Mutating a nanobody against a bacterial YfeK family protein

A methionine in a loop of the target, a bacterial YfeK family protein, lay against all three binding loops (CDRs) of the starting nanobody. The site also included polar loop residues, a strand arginine and a helical surface of basic and hydrophobic side chains. The structures here were modeled, so every effect on binding should be read as a prediction rather than a measurement.

Target sequence: MLLATLLLAAPVAHAAPSPQAQREIAQLISSLDGSQCRFQRNGSWHDGSDARSHLQRKYDYLLKKNMVDSAEQFIERAASQSSMSGKPYRIQCPGQPEQTAAAWFGARLQALRHRTP

Starting nanobody: QVQLQESGGGLVQPGSSLRLSCAASGFTFSNYFMHWVRQAPGKGPEWVSSIDRDGSATNYATSVKGRFSISRDNPSKTLYLQMNSLRPEDSAVYYCAASSDDGFPGMTDYLEYRGQGTQVTVSS

Here is the predicted structure of the unmutated complex.
Amino acid sequence: MLLATLLLAAPVAHAAPSPQAQREIAQLISSLDGSQCRFQRNGSWHDGSDARSHLQRKYDYLLKKNMVDSAEQFIERAASQSSMSGKPYRIQCPGQPEQTAAAWFGARLQALRHRTP
Amino acid sequence: QVQLQESGGGLVQPGSSLRLSCAASGFTFSNYFMHWVRQAPGKGPEWVSSIDRDGSATNYATSVKGRFSISRDNPSKTLYLQMNSLRPEDSAVYYCAASSDDGFPGMTDYLEYRGQGTQVTVSS
């Protein structure tokens, strides 16, 4: 008789991201503010202040829904593409080629973690 | 002046169909995401459906998916909601809404314009 080992995986309680994740996400959200980079969504280019406000609203929604607990999840779920159209967000900084927002924020996150003592 | 005028509501029996329309004016209709939001008495607003500017992507609340169909006709600046297999819990005032920006399906704080609504009542 096979004894099924019930892995009692308690549902992960998503009360909030850790303090480190919250700080990383806040830094990602603000990283375009005051920059000369432009943020494209749905075919329209926006300045860094507009991008910050947009990403903050999406982050706040994910928090209310318990759908984010890491900076990686924030990038994937909020900062990478339009949730309505599915189209990738894009970023262009002066003197640099245009790239996906996913790649830009991914590199930004790595840079933030290398500076942390 | 932006105007969104809903029509097509009414009193129907469970299992019936209704088609809502929303006539839009005062903005470039094809540049806007369009939405249906409903509000039942004593409840907060509930997002129902959204459609991309060219109609190429649609999103539905779980409670209506498979029964409701959103569409738009950009030349006539009209948004539609086909509601099939109506249930008593679909009873609400249905609002047409517009946003030039995106957000998650279910967010309502991106909605720039909202109509006055049309009543849908489903009862035996």

Numbering is sequential along each chain, not an antibody scheme. Binder residues F33, H35, S50 and D102 surrounded that methionine, M84, while binder F104 and M107 rested on the helical surface. Each round mutated the baseline, meaning the best nanobody so far.

In round 1, F33Y+G106E was predicted to diminish binding sharply. F33 in CDR1 had rested against target M84, and G106 in CDR3 had grazed target Y61. The variant could not be placed reliably, so the contacts did not reveal whether one mutation or the pairing was responsible.

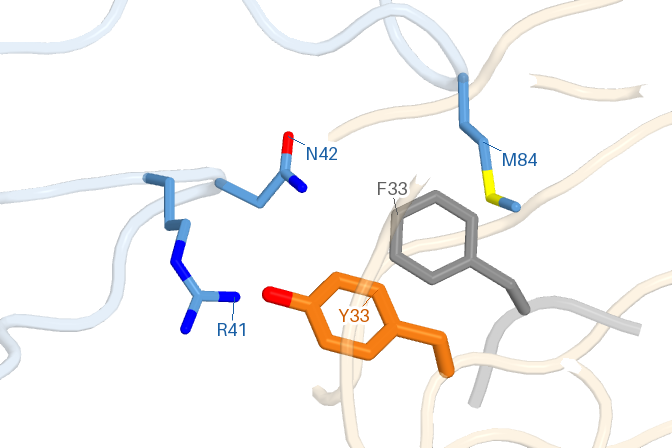
F33Y near target R41, N42 and M84, with the old side chain gray, the new one orange and target residues blue. Dashes in these pictures mark polar contacts in a single prediction; the text follows the consensus of the predictions, so the two can differ.

In round 2, G103L+G106E gave higher predicted affinity and became the baseline. G103 in CDR3 had only brushed target S83 and M84, whereas leucine lay against target R57, plausibly along the hydrocarbon part of that arginine. E106 stayed at the edge of target Y61. Elsewhere, binder D102 gained a salt bridge to target R41, binder R53 no longer sat near the like charge of target K87, and binder F104 lost contact with target R77 and A78. Neither mutation could be credited alone.

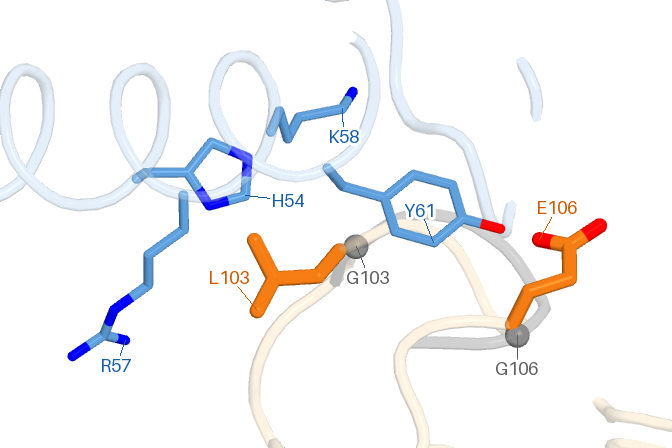
G103L+G106E beside target H54, R57, K58 and Y61.

Round 3 tried R53Y+D102W+P105E, which was expected to hurt binding severely. R53 in CDR2 had hydrogen-bonded to the backbone of target N42, and P105 in CDR3 had touched target M84. D102 had paired with target R41 and hydrogen-bonded to target N42, S82 and Y89. No dependable pose emerged. Tryptophan probably suited that polar pocket poorly, although its effect was not isolated.

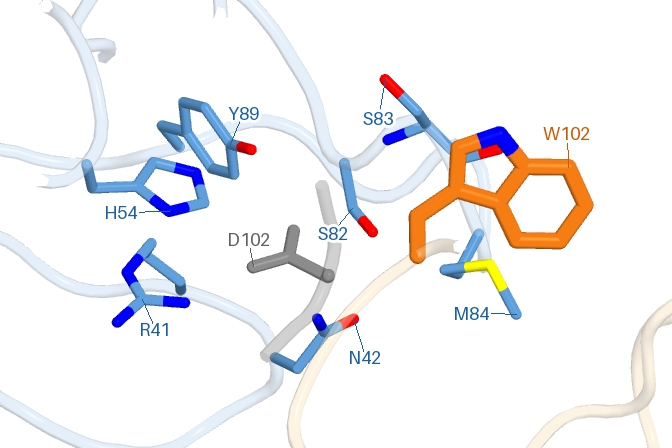
D102W, laid onto the earlier design's pose, among target R41, N42, S82, M84 and Y89.

With F33I+D101L in round 4, predicted affinity was far lower. D101 in CDR3 had formed salt bridges with target R41 and R57 and a hydrogen bond with target H54, none of which a leucine side chain can make. F33I also removed an aromatic ring from beside target M84. Either loss could explain why the variant had no clear binding mode.

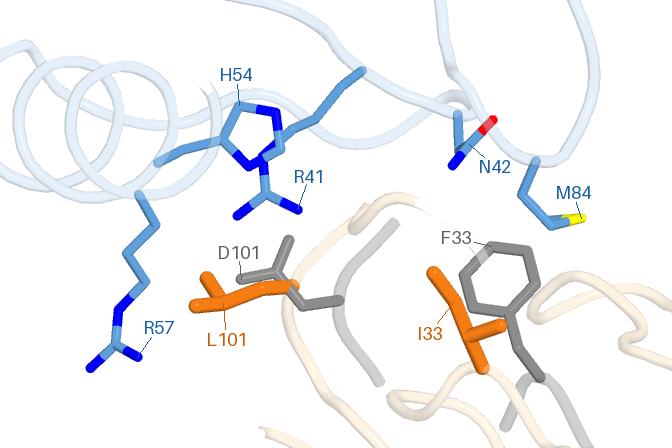
F33I+D101L with target R41, N42, H54, R57 and M84.

N31D, in round 5, left predicted binding essentially unchanged and was not kept. Neither asparagine nor aspartate at this CDR1 position made lasting contact with the target, so the new charge apparently had no partner.

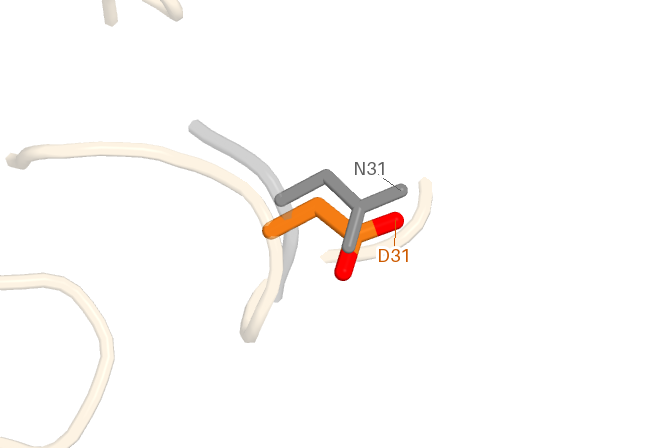
N31D, with no target residue close enough to draw.

In round 6, F104M was predicted to diminish binding greatly. The CDR3 phenylalanine had lain against target K58, Y61, L62 and S83. Methionine kept the helical contacts but lost S83, and binder L103 came away from target R57. A flexible chain seemed a poor substitute for a broad, rigid ring, despite also being hydrophobic.

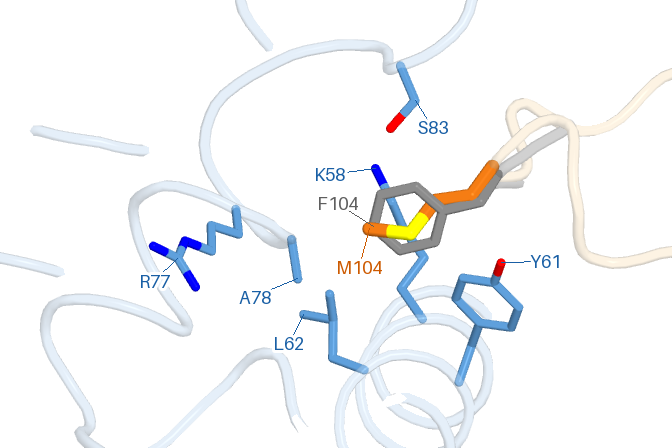
F104M among target K58, Y61, L62 and S83.

Round 7 introduced Y110L, and predicted affinity fell steeply. The CDR3 tyrosine had leaned on target R57, which leucine scarcely reached. Aromatic rings pair well with arginine's flat, charged end, and the shorter aliphatic side chain probably offered no equivalent.

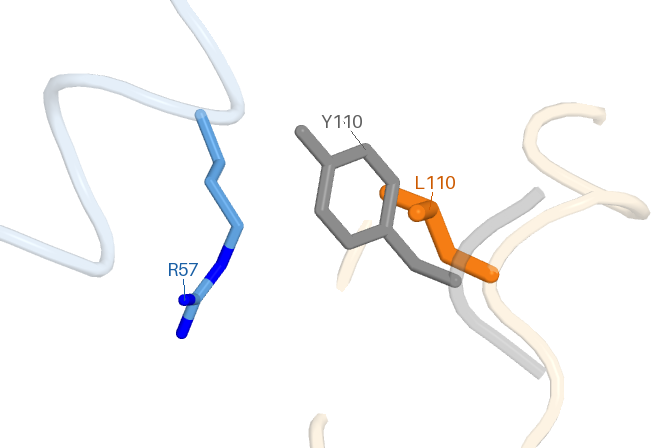
Y110L beside target R57.

In round 8, L111F was predicted to boost binding and joined the baseline. Neither side chain at this CDR3 position touched the target consistently, so contacts did not explain the gain. An effect on loop shape was one possibility.

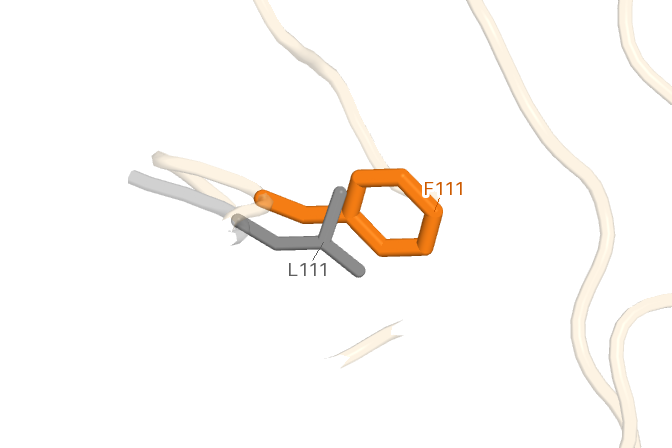
L111F, with no target residue near enough to show.

D102N, in round 9, gave much lower predicted affinity. Aspartate had bridged to target R41 and hydrogen-bonded to target N42, S82 and Y89, but the asparagine variant had no reliable placement. Because asparagine is nearly the same size and neutral, the result pointed to a need for the carboxylate, as both a charge and a hydrogen-bond acceptor.

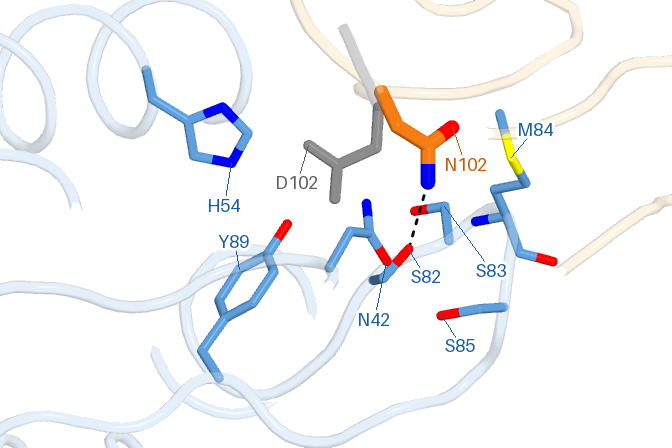
D102N among target N42, S82, M84 and Y89.

Round 10 combined D52N+N59G+D101E and was expected to hurt binding badly. In CDR2, D52 had skimmed target S85 and N59 had hydrogen-bonded to the backbone of target M84. The new pose was uncertain. Glutamate kept the charge of D101 but may have been too long for its place among target R41, H54 and R57, though the CDR2 mutations could equally have been responsible.

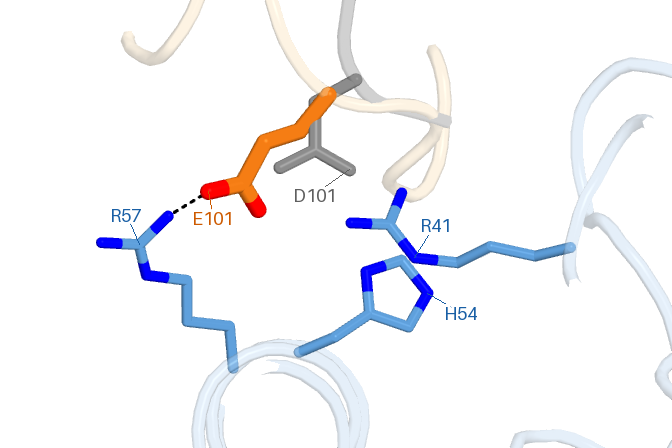
D101E beside target R41, H54 and R57.

In round 11, P105I lowered predicted affinity substantially. Isoleucine preserved proline's contact with target M84 and added packing and a backbone hydrogen bond to target S83. Its neighbors rearranged, however: binder D101 lost its bond to target H54, binder D102 traded packing against target M84 for S82, and binder F104 traded target S83 for R77 and A78. Proline's rigid ring may have held CDR3 in a more favorable shape.

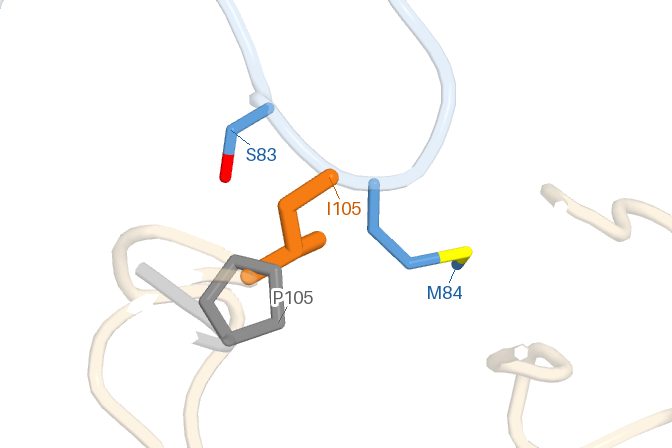
P105I next to target S83 and M84.

D52Q+D102Y, in round 12, was predicted to diminish binding severely. D52 had made only glancing contact with target S85, whereas D102 had occupied the polar pocket beside target R41. No credible pose was found. Replacing that carboxylate with a bulky ring seemed the likelier cause, given the result for D102N.

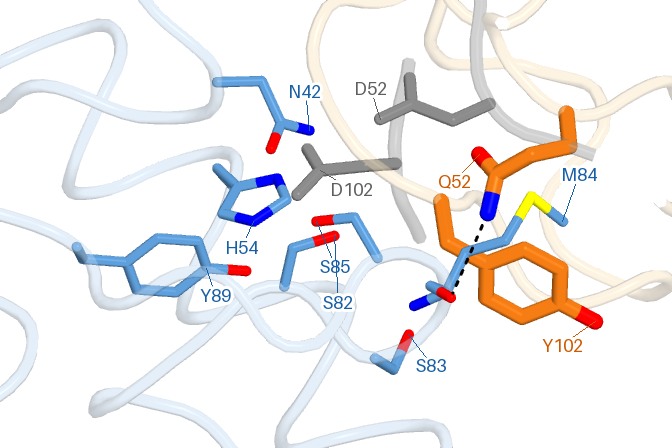
D52Q+D102Y with target N42, S82, M84, S85 and Y89.

Round 13 tested D102Q alone, and predicted affinity was far lower. Glutamine still touched target M84 but lost the salt bridge to target R41 and the hydrogen bonds to target N42, S82 and Y89. Binder H35 and P105 also parted from M84. Polarity without charge again appeared insufficient.

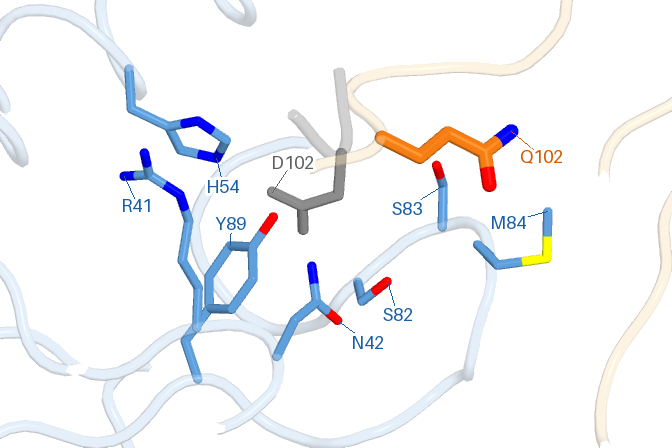
D102Q among target R41, N42, S82, M84 and Y89.

In round 14, F33L+H35W+F104V was expected to hurt binding greatly. F33 had contacted target N42 and M84, H35 had flanked M84, and F104 had covered the patch around target Y61. The variant could not be positioned with confidence. Losing the ring at 104 fitted the F104M result, but reshaping the CDR1 surface around M84 may also have contributed.

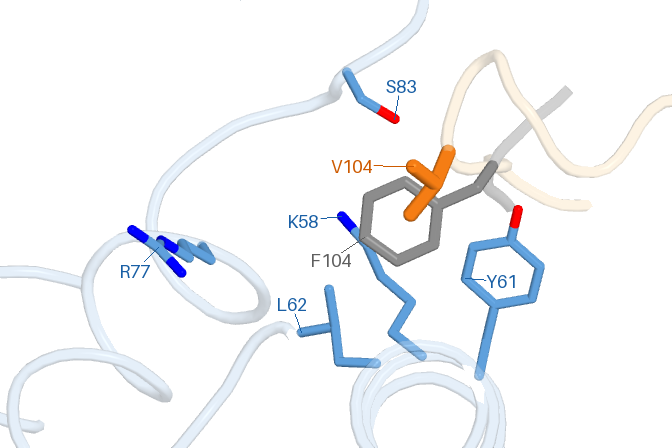
F104V facing target K58, Y61, L62, R77 and S83.

S50V, in round 15, gave lower predicted affinity. Like serine, valine at this CDR2 position touched target M84, but binder N59 lost its hydrogen bond to the M84 backbone and binder P105 shifted from M84 to target S83. A new salt bridge between binder D52 and target K87 did not compensate. The branched side chain may have disturbed the fit around the methionine.

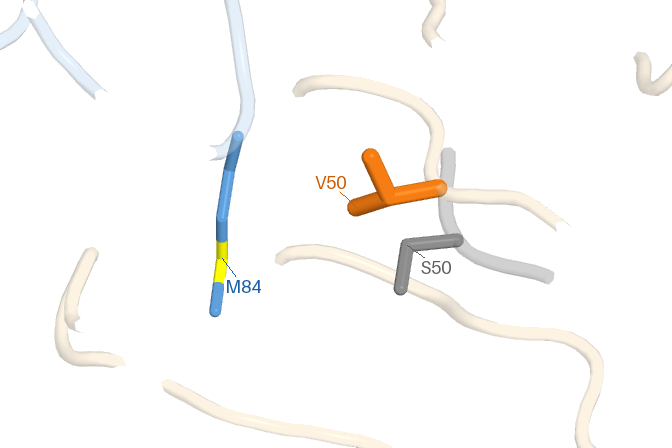
S50V beside target M84.

In round 16, S50G was predicted to diminish binding. Glycine hardly reached target M84, although binder D102 gained packing against target S82. Together with S50V, this suggested that serine's size, and perhaps its hydroxyl, suited the space.

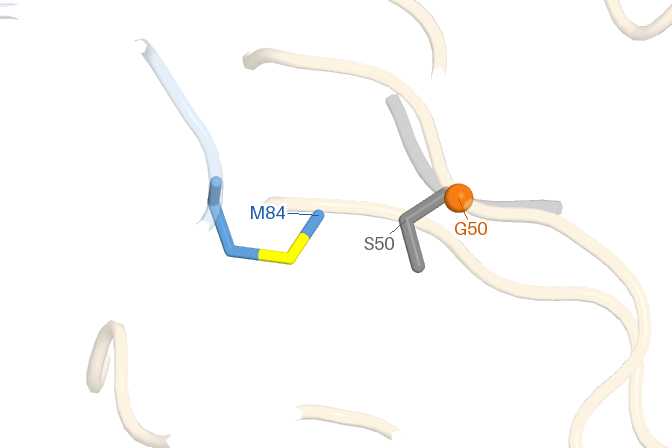
S50G beside target M84.

Round 17 brought F33Y+S99I+T108I, which was predicted to boost binding and became the baseline. Y33 kept a ring against target M84 and hydrogen-bonded to target N42, while binder D102 lost its own bond to N42. Binder R53 gained a hydrogen bond to target S44, and binder D102 and M107 gained packing against target R41 and R57, respectively. Neither CDR3 isoleucine made steady target contact. Since F33Y had also been part of the poor variant in round 1, its value may have depended on the surrounding sequence, or the isoleucines may have helped indirectly.

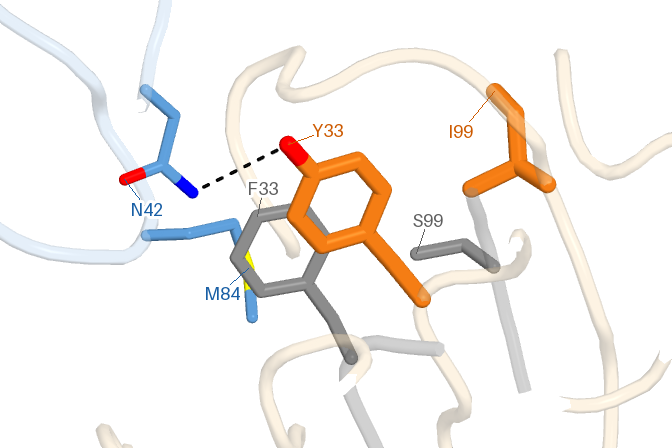
F33Y+S99I with target N42 and M84.

In round 18, Y33F+D52S+R53P gave lower predicted affinity. Y33, D52 and R53 had all hydrogen-bonded to target N42, and R53 also to target S44. F33 retained only the contact with target M84, while S52 and P53 no longer engaged the target. Binder D102 regained its bond to N42 but left M84. The loss of polar contacts was a plausible cause, though it could not be assigned to one mutation.

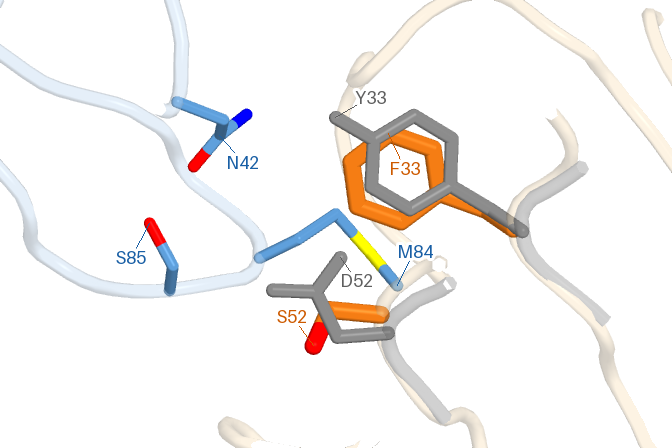
Y33F+D52S near target N42, M84 and S85.

The best design was therefore that of round 17, carrying F33Y+S99I+G103L+G106E+T108I+L111F. Its predicted affinity was far higher than that of the starting nanobody, and its interface was modeled with confidence.

Final nanobody: QVQLQESGGGLVQPGSSLRLSCAASGFTFSNYYMHWVRQAPGKGPEWVSSIDRDGSATNYATSVKGRFSISRDNPSKTLYLQMNSLRPEDSAVYYCAAISDDLFPEMIDYFEYRGQGTQVTVSS

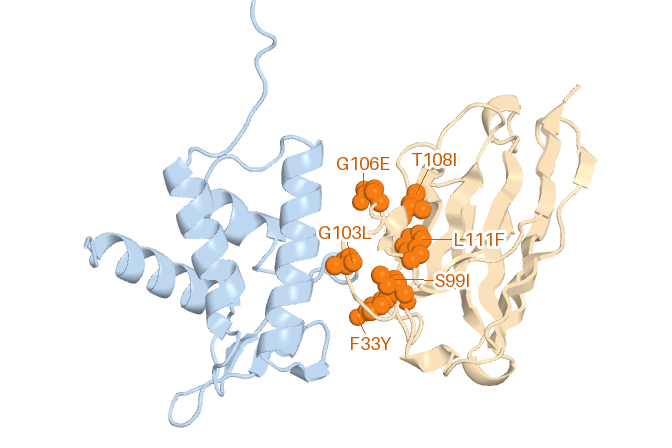
The whole final complex, with the target pale blue, the binder pale orange and side chains that differ from the start as orange spheres.

Overall, the predictions favored a binder with aspartate at 102, meeting target R41, S82 and Y89, and, on less direct evidence, aspartate at 101, meeting target R41, H54 and R57. On the target's helical surface they favored aromatic rings, with binder F104 against K58, Y61 and L62 and binder Y110 against R57, accompanied by the hydrophobic L103 and M107. Around target M84 and N42, the preferred binder offered a ring at 33, serine at 50 and hydrogen-bonding side chains at 52, 53 and 59. Proline at 105 and phenylalanine at 111 were also favored, possibly for loop shape. The predictions argued against neutral or bulky replacements for the paired aspartates, nonaromatic side chains at 104 or 110, and either enlarging or removing the side chain at 50.